The starting design was a 114-residue nanobody modelled against an acyltransferase family protein from Pseudomonadota. It sat across a group of target strands and a neighbouring helix, with all three CDRs making contact. The structures and binding effects described here all come from computation, and none was measured in an experiment.

Target sequence: MSRTVFENRWLRPPLVALSRVVLRLTGWRVEGVLSPEARRCVVIAAPHTSNWDFPYTVMGALVLGMHIRWLGKASLFRFPFGGTMRWLGGLAVQRDRGNRLVASSVAALQAAPGPLQLVIAPEGTRSRATQWKAGFHHIARGAGLPIQLSYLDWGQRRIGLGPLLMPGDDVEADIARIRAFYQPFQGRHAGQFDAGA

Starting nanobody: QVQLVESGGGLVQAGGSLRLSCAASGSISSFPFIGWYRQAPGKQRELVAAILVRDRKTYADSVKGRFTLSRDNAKNTVYLQMNSLKPEDTAVYYCNVLDLHDYWGQGTQVTVSS

Structure prediction before any mutation:
Amino acid sequence: MSRTVFENRWLRPPLVALSRVVLRLTGWRVEGVLSPEARRCVVIAAPHTSNWDFPYTVMGALVLGMHIRWLGKASLFRFPFGGTMRWLGGLAVQRDRGNRLVASSVAALQAAPGPLQLVIAPEGTRSRATQWKAGFHHIARGAGLPIQLSYLDWGQRRIGLGPLLMPGDDVEADIARIRAFYQPFQGRHAGQFDAGA
Amino acid sequence: QVQLVESGGGLVQAGGSLRLSCAASGSISSFPFIGWYRQAPGKQRELVAAILVRDRKTYADSVKGRFTLSRDNAKNTVYLQMNSLKPEDTAVYYCNVLDLHDYWGQGTQVTVSS
């Protein structure tokens, strides 16, 4: 994988300092501590309903000491911004290759030379009123890695880490527990985010 | 290792109230997920209520408005106040902490008679 801002030892400290200043000036706080067990993990990023989620996600990851990669539609990686998006951790994906995406994500997590947090938004489209996609769980279980819950709360301007869990054999039980964590956040954009049972 | 001990279960008539307690062997203020599950006979264990990060609370739809979750950090204890109990609330109630691993109590029986 290409090098990102999260892996640059010289640029990261001043960018963390800048991120802390911007977050403070905009009224945002970063909460939680990245544990050693989350050195390699799948991160659930929810709720995500705004383009402004992206810059706050990057700043939060910098402050938390994370080395994130995130999956983006191919159009984000076209000239002239493709290099910047990849430098910020972006990975271009074809959305109609779901099973190949799981396998390639597992391989990337296992082959990474250092810390790696793969950020996945569970694609809770309104046409999927009852189900989160289980791709994040299959990736984490296939890689033998934990799932880190994270939140971006526009109502209270908080970016933070929730529970860390090892995926078990019962996918639906794990998804139900994860959706319960996000239940207090869905009120802001309930029509676009389904965390409830 | 965290040890969890539930108490407060019992038999109660429909419309009645019970208060469940879960005493933890360690500090509960640091756990990102602590709460209650229940399992009725022949059914899967389901989440009832939990305290999340920043003292946010979540409740199953079937208990919203009737059950109230609270905690006392000085006593390392979580409470579930169950009001307006219905026969369908009959189950074994388990205290749970999730922090990378699950920690479970032994369970306490709640029986609601009609």

Numbering runs sequentially along each chain and follows no antibody scheme. In the binder's CDR1, Pro32 and Phe33 rested against target Pro163. In CDR2, Leu52 and Val53 covered target Phe181, while Arg54 and Arg56 formed salt bridges with target Glu31 and Asp153, respectively. In CDR3, Leu98 and Leu100 lay along the target stretch from Pro163 to Met166, and Asp102 paired with target Arg177. This design was the first baseline, meaning the best design so far, on which each new variant was built.

The first variant, R54W+L98E, made the modelled interaction much weaker. In the baseline, binder Arg54 had paired with target Glu31 and hydrogen-bonded to Gln156, while binder Leu98 had rested on target Pro163, Leu165 and Arg177. The variant could not be placed reliably, so its contacts are unknown. Losing a charge pair and putting a carboxylate on a largely nonpolar patch are both plausible costs, but they cannot be separated here.

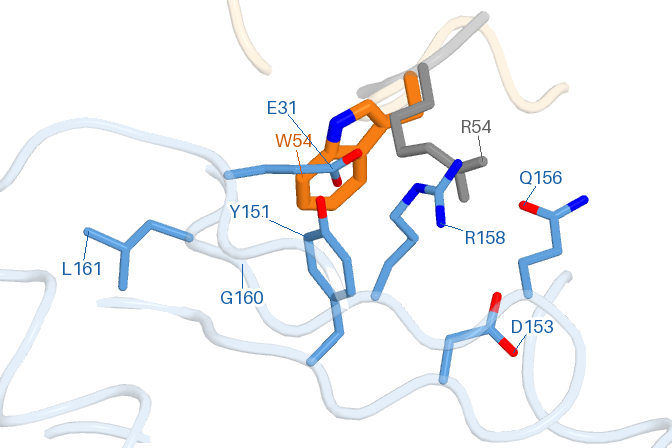
R54W laid onto the earlier design's pose, with the old side chain in gray, the new one in orange, and target residues including Glu31, Gln156 and Arg158 in blue. In every panel, a dashed line is a polar contact in that particular model; the text follows the consensus of the predictions, so the two can differ.

L52M+D102Q was also expected to hurt badly. Binder Leu52 had sat against target Phe181 and Pro184, and binder Asp102 had supplied the salt bridge to target Arg177. Again no trustworthy pose emerged. Glutamine lacks the charge for that bridge and methionine is more flexible than leucine, so either substitution could have contributed.

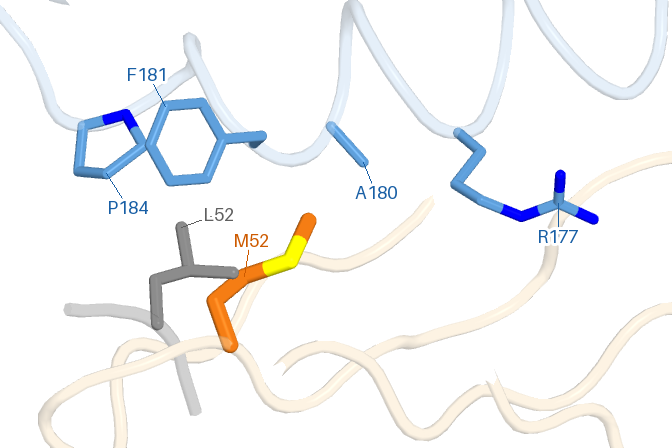
L52M beside target Arg177, Ala180, Phe181 and Pro184.

With L98V alone, the modelled interaction got weaker. The binder's placement was uncertain, leaving no new contacts to compare. Valine is still hydrophobic but is one carbon shorter, so it may have fallen short of target Pro163 and Leu165, which the leucine had reached.

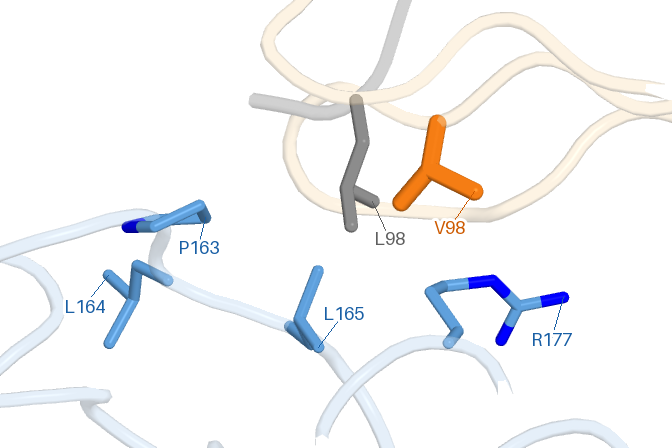
L98V with target Pro163, Leu164, Leu165 and Arg177.

T58Q was predicted to hurt. Binder Thr58 had touched target Ala180 and hydrogen-bonded to Gln183 on the helix, whereas the glutamine leaned on target Pro184 and the whole pose shifted. Binder Asn96 gained a hydrogen bond to target Arg177, but the CDR2 residues Leu52, Val53 and Arg54 lost their respective contacts with target Pro184, Phe181 and Gln156. The longer side chain apparently did not fit the original arrangement.

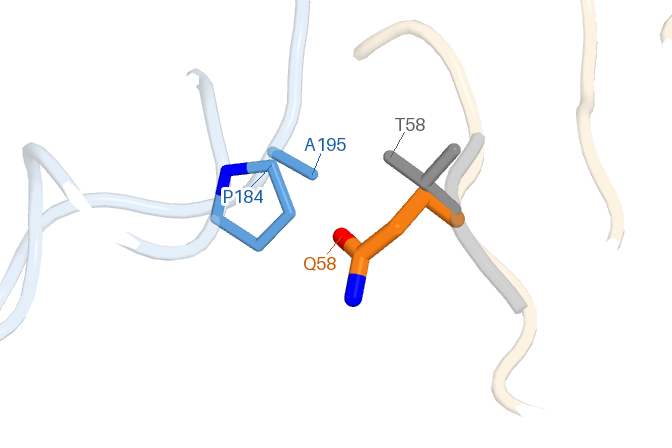
T58Q near target Pro184 and Ala195, with the old binder laid onto the new pose.

R56K was predicted to help. Like the arginine, binder Lys56 formed a salt bridge with target Asp153 and lay against Pro184 and Phe185, although the hydrogen bond to target Gln156 was gone. The contacts alone do not explain the gain; perhaps lysine's smaller charged tip fitted the site more easily. This variant became the baseline.

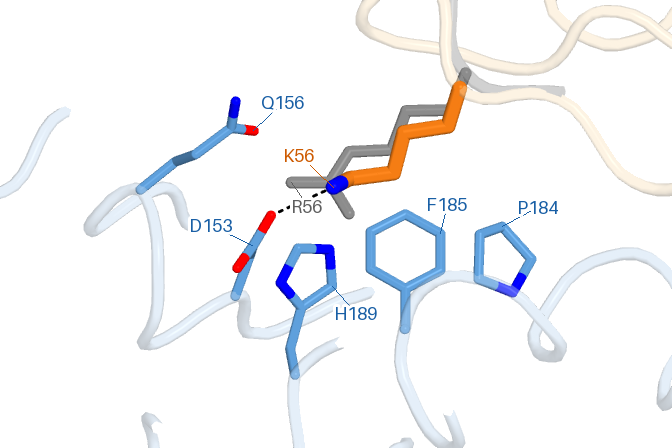
R56K among target Asp153, Gln156, Pro184 and Phe185.

On that background, L100Y weakened the modelled interaction. The tyrosine touched the same target residues as the leucine had (Glu37, Pro146, Leu164 and Met166) and kept the backbone hydrogen bond with Leu164, but lost the one with Met166. Binder Thr58 also lost a hydrogen bond to the backbone of target Ala180. Making room for the ring may have pulled CDR3 slightly out of line.

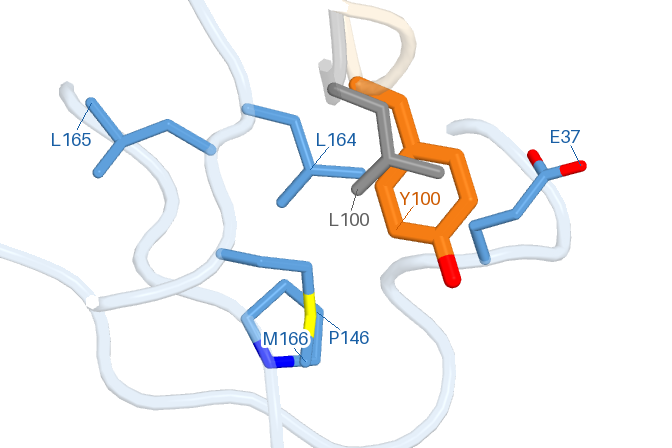
L100Y with target Glu37, Pro146, Leu164 and Met166.

V53P was expected to hurt a great deal. Binder Val53 had nestled against the rings of target Tyr151 and Phe181, while the proline only grazed target Leu161. Binder Phe33 and Leu98 also came off target Arg177, and new packing by binder Leu47 and Thr58 did not compensate. The likely cost was the loss of hydrophobic cover on those rings, possibly compounded by proline's constraint on the backbone.

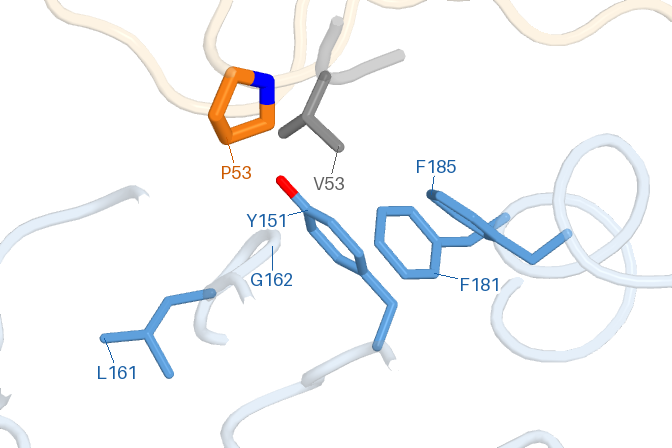
V53P near target Tyr151, Leu161 and Phe181.

L52V+K57T made the modelled interaction much stronger. Binder Val52 kept the leucine's contacts with target Phe181 and Pro184 and added Phe185, while binder residue 57 only brushed target Pro184 before and after. Binder Phe33 moved from target Pro163 and Arg177 onto Ala180 and Phe181. In the binder's framework, Leu47 reached target Ala180, and Tyr37 lost its hydrogen bond to target Arg177.

A compact valine may have let the binder settle more closely over the helix and the loop after it. However, neither substitution was tried alone, so Thr57 may have mattered too. Both were carried forward with Lys56 as the new baseline.

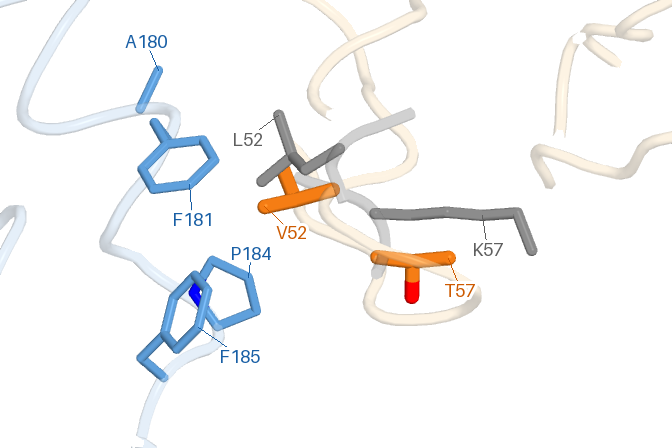
L52V+K57T with target Ala180, Phe181, Pro184 and Phe185.

With K56W, the modelled interaction got far weaker. The tryptophan still lay against target Pro184 and Phe185, but it could only touch target Asp153, where the lysine had formed a salt bridge. Binder Arg54 picked up a bridge to that aspartate, binder Val52 lost target Phe185, and CDR3's backbone pairing moved from Asp99 to Leu100. Together with R56K, this suggests that the site suited a slim, positively charged side chain.

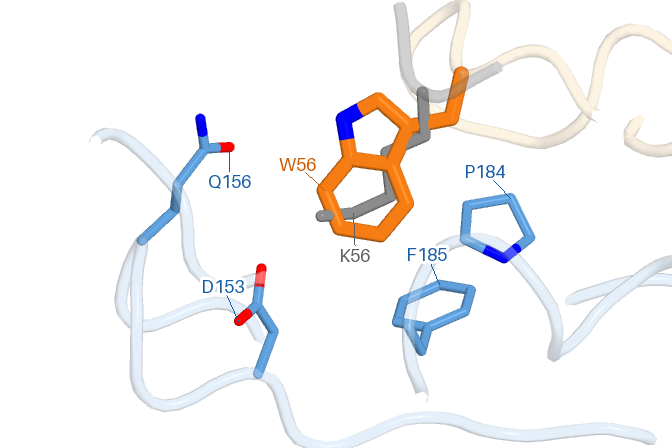
K56W beside target Asp153, Gln156, Pro184 and Phe185.

D55L+D99Y was expected to hurt. Binder Asp55 had made only marginal contact with target Gln156, and the leucine found no consistent partner. Binder Tyr99 kept the backbone hydrogen bond that Asp99 had made with target Leu164. Elsewhere, binder Arg54 gained packing against target Glu31 and binder Val52 lost target Phe185. These small changes explain little, though both substitutions added nonpolar surface that found nothing on the target to pack against.

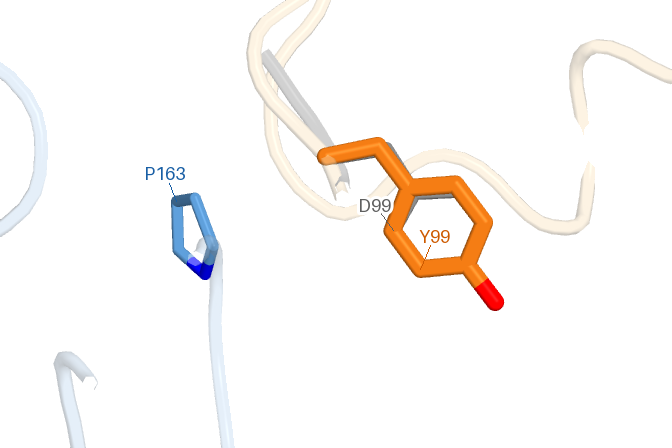
D99Y near target Pro163.

R54H+L100M also weakened the modelled interaction. Binder His54 hydrogen-bonded to target Glu31 and Gln156 and rested against Tyr151 and Arg158, but the arginine's salt bridge was lost. Binder Met100 only skimmed target Ser35 and Leu164, where the leucine had packed. Binder Val52 and Leu98 also lost target Phe185 and Leu165, respectively. Either the missing charge or the looser packing could have been responsible.

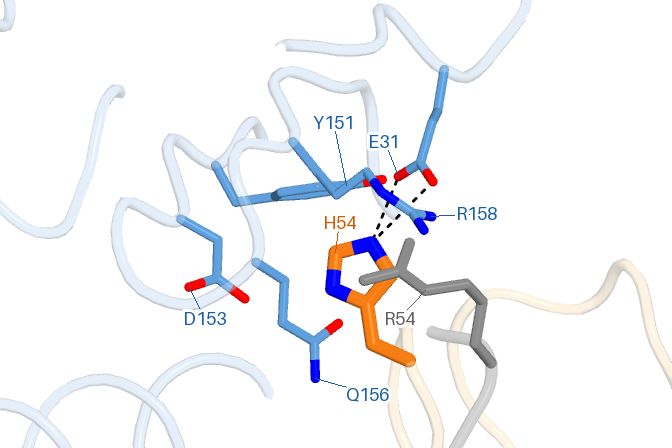
R54H among target Glu31, Tyr151, Gln156 and Arg158.

L98A+D102E was predicted to hurt severely. Binder Glu102 preserved the salt bridge with target Arg177, whereas binder Ala98 made no lasting contact in place of the leucine's packing on target Pro163 and Leu165. The shortened side chain is the more obvious suspect, in line with L98V, but a cost from the longer acid cannot be excluded.

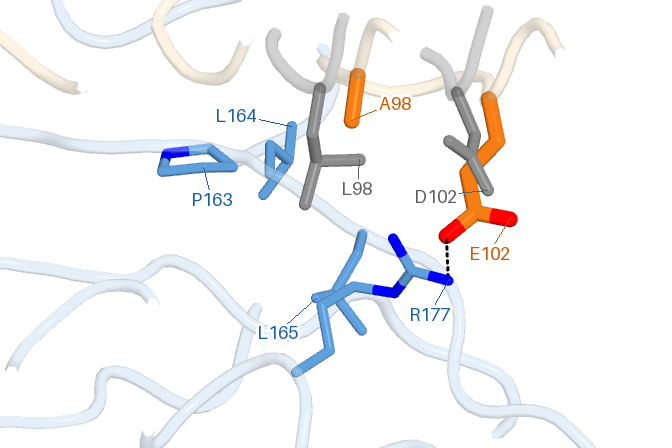
L98A+D102E with target Pro163, Leu164, Leu165 and Arg177.

D102L on its own left the modelled interaction much weaker. The leucine touched target Arg177 but could not replace the aspartate's salt bridge, and binder Asn96 lost its hydrogen bond to the same arginine. CDR3's backbone pairing moved from Asp99 to Leu100, and binder Val52 lost target Phe185. This single substitution points to a need for a charged partner opposite target Arg177.

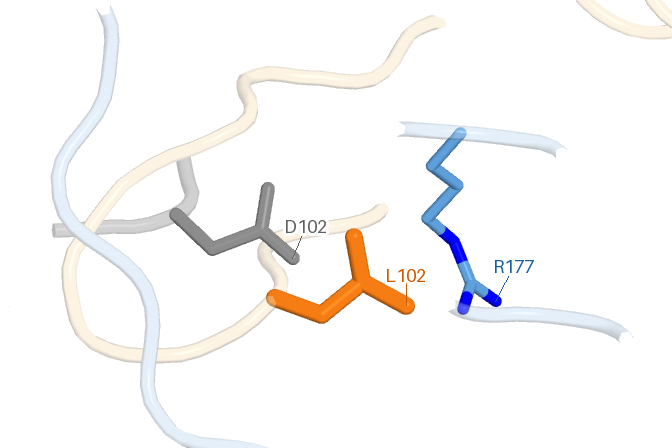
D102L beside target Arg177.

P32H+T58F was expected to hurt. Binder His32 sat on target Gly162 and Pro163, as the proline had. Binder Phe58 still contacted target Gln183 and Pro184 but had no hydroxyl for the hydrogen bond to Gln183. Binder Val53 and Asp55 gained polar contacts with target Arg158, while CDR3 lost hydrogen bonds to target Arg177 and Leu164. The trade was apparently unfavorable, though neither substitution can be singled out.

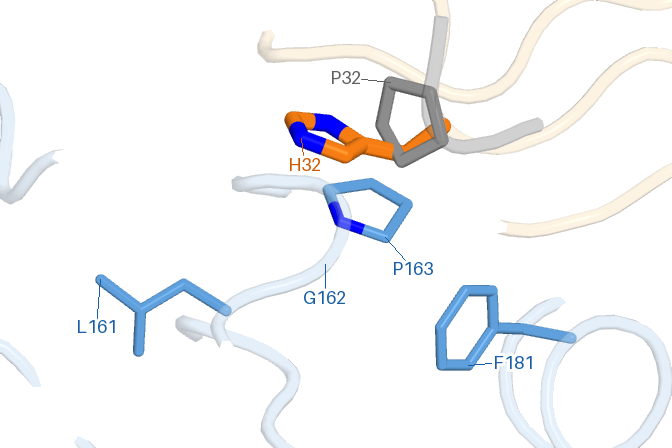
P32H with target Leu161, Gly162, Pro163 and Phe181.

The modelled interaction got much weaker with T58K. Binder Lys58 kept the threonine's hydrogen bond to target Gln183 and its packing on Gln183 and Pro184, and binder Arg54 even gained packing against target Glu31. The contacts do not account for this result. Confining a long, charged side chain where a small neutral one had sat is one possible cost.

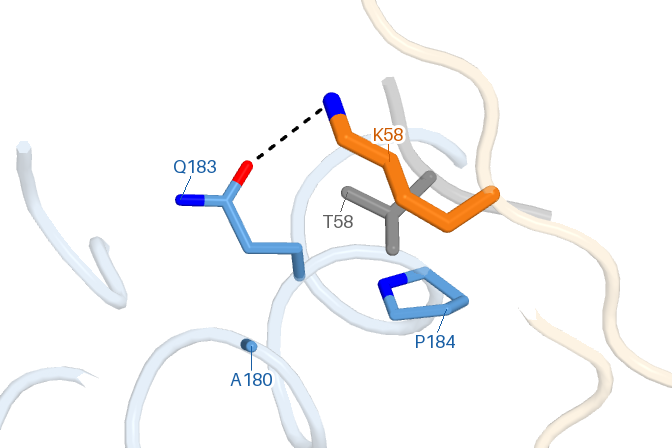
T58K near target Ala180, Gln183 and Pro184.

V52I+N96D was predicted to hurt greatly. Binder Ile52 touched target Phe181, Pro184 and Phe185 just as the valine had, and binder Asp96 turned a hydrogen bond with target Arg177 into a salt bridge. Meanwhile, binder Thr58 lost its packing on target Gln183. Binder Leu100 left target Ser35, gained Leu165 and took over the backbone bond to target Leu164 from binder Asp99. Extra bulk at binder position 52, or a second acid sharing the arginine with binder Asp102, may have outweighed the new bridge.

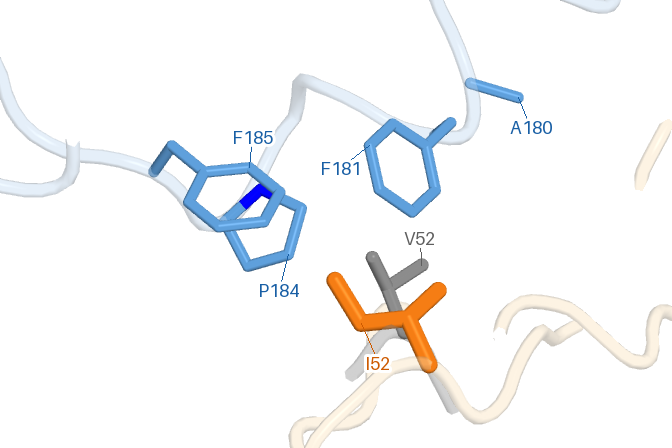
V52I with target Ala180, Phe181, Pro184 and Phe185.

The best design overall was therefore L52V+R56K+K57T, which had a confidently predicted interface and a much stronger modelled interaction than the starting nanobody.

Final sequence: QVQLVESGGGLVQAGGSLRLSCAASGSISSFPFIGWYRQAPGKQRELVAAIVVRDKTTYADSVKGRFTLSRDNAKNTVYLQMNSLKPEDTAVYYCNVLDLHDYWGQGTQVTVSS

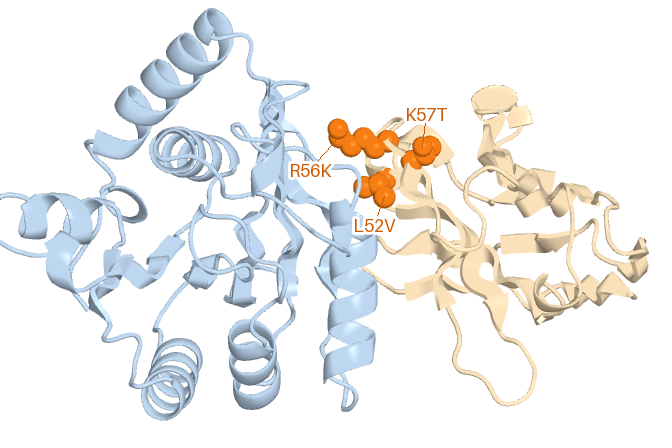
The whole final complex, with the target in pale blue, the binder in pale orange, and the side chains of L52V+R56K+K57T as orange spheres.

For this target, the predictions favored compact hydrophobic side chains at binder positions 52 and 53, where two valines covered the patch formed by target Tyr151, Phe181, Pro184 and Phe185. Val52 was only ever tested together with Thr57, so those two binder residues are best kept as a pair. Binder Phe33 and Leu47 added packing on the helix, and a small, polar Thr58 suited target Gln183. Along the target strand from Gly162 to Leu165, the favored arrangement kept binder Pro32, leucines at 98 and 100, and a backbone hydrogen bond from CDR3.

Around that packing, the predictions favored complementary charges: binder Arg54 opposite target Glu31, binder Lys56 opposite target Asp153, and binder Asp102, supported by a neutral Asn96, opposite target Arg177. They argued against removing those charges, shortening binder Leu98, placing proline at 53, or using larger side chains at 58 and 100. An added salt bridge or a larger nonpolar surface did not guarantee a predicted gain, so each substitution is best judged together with what shifts elsewhere in the interface.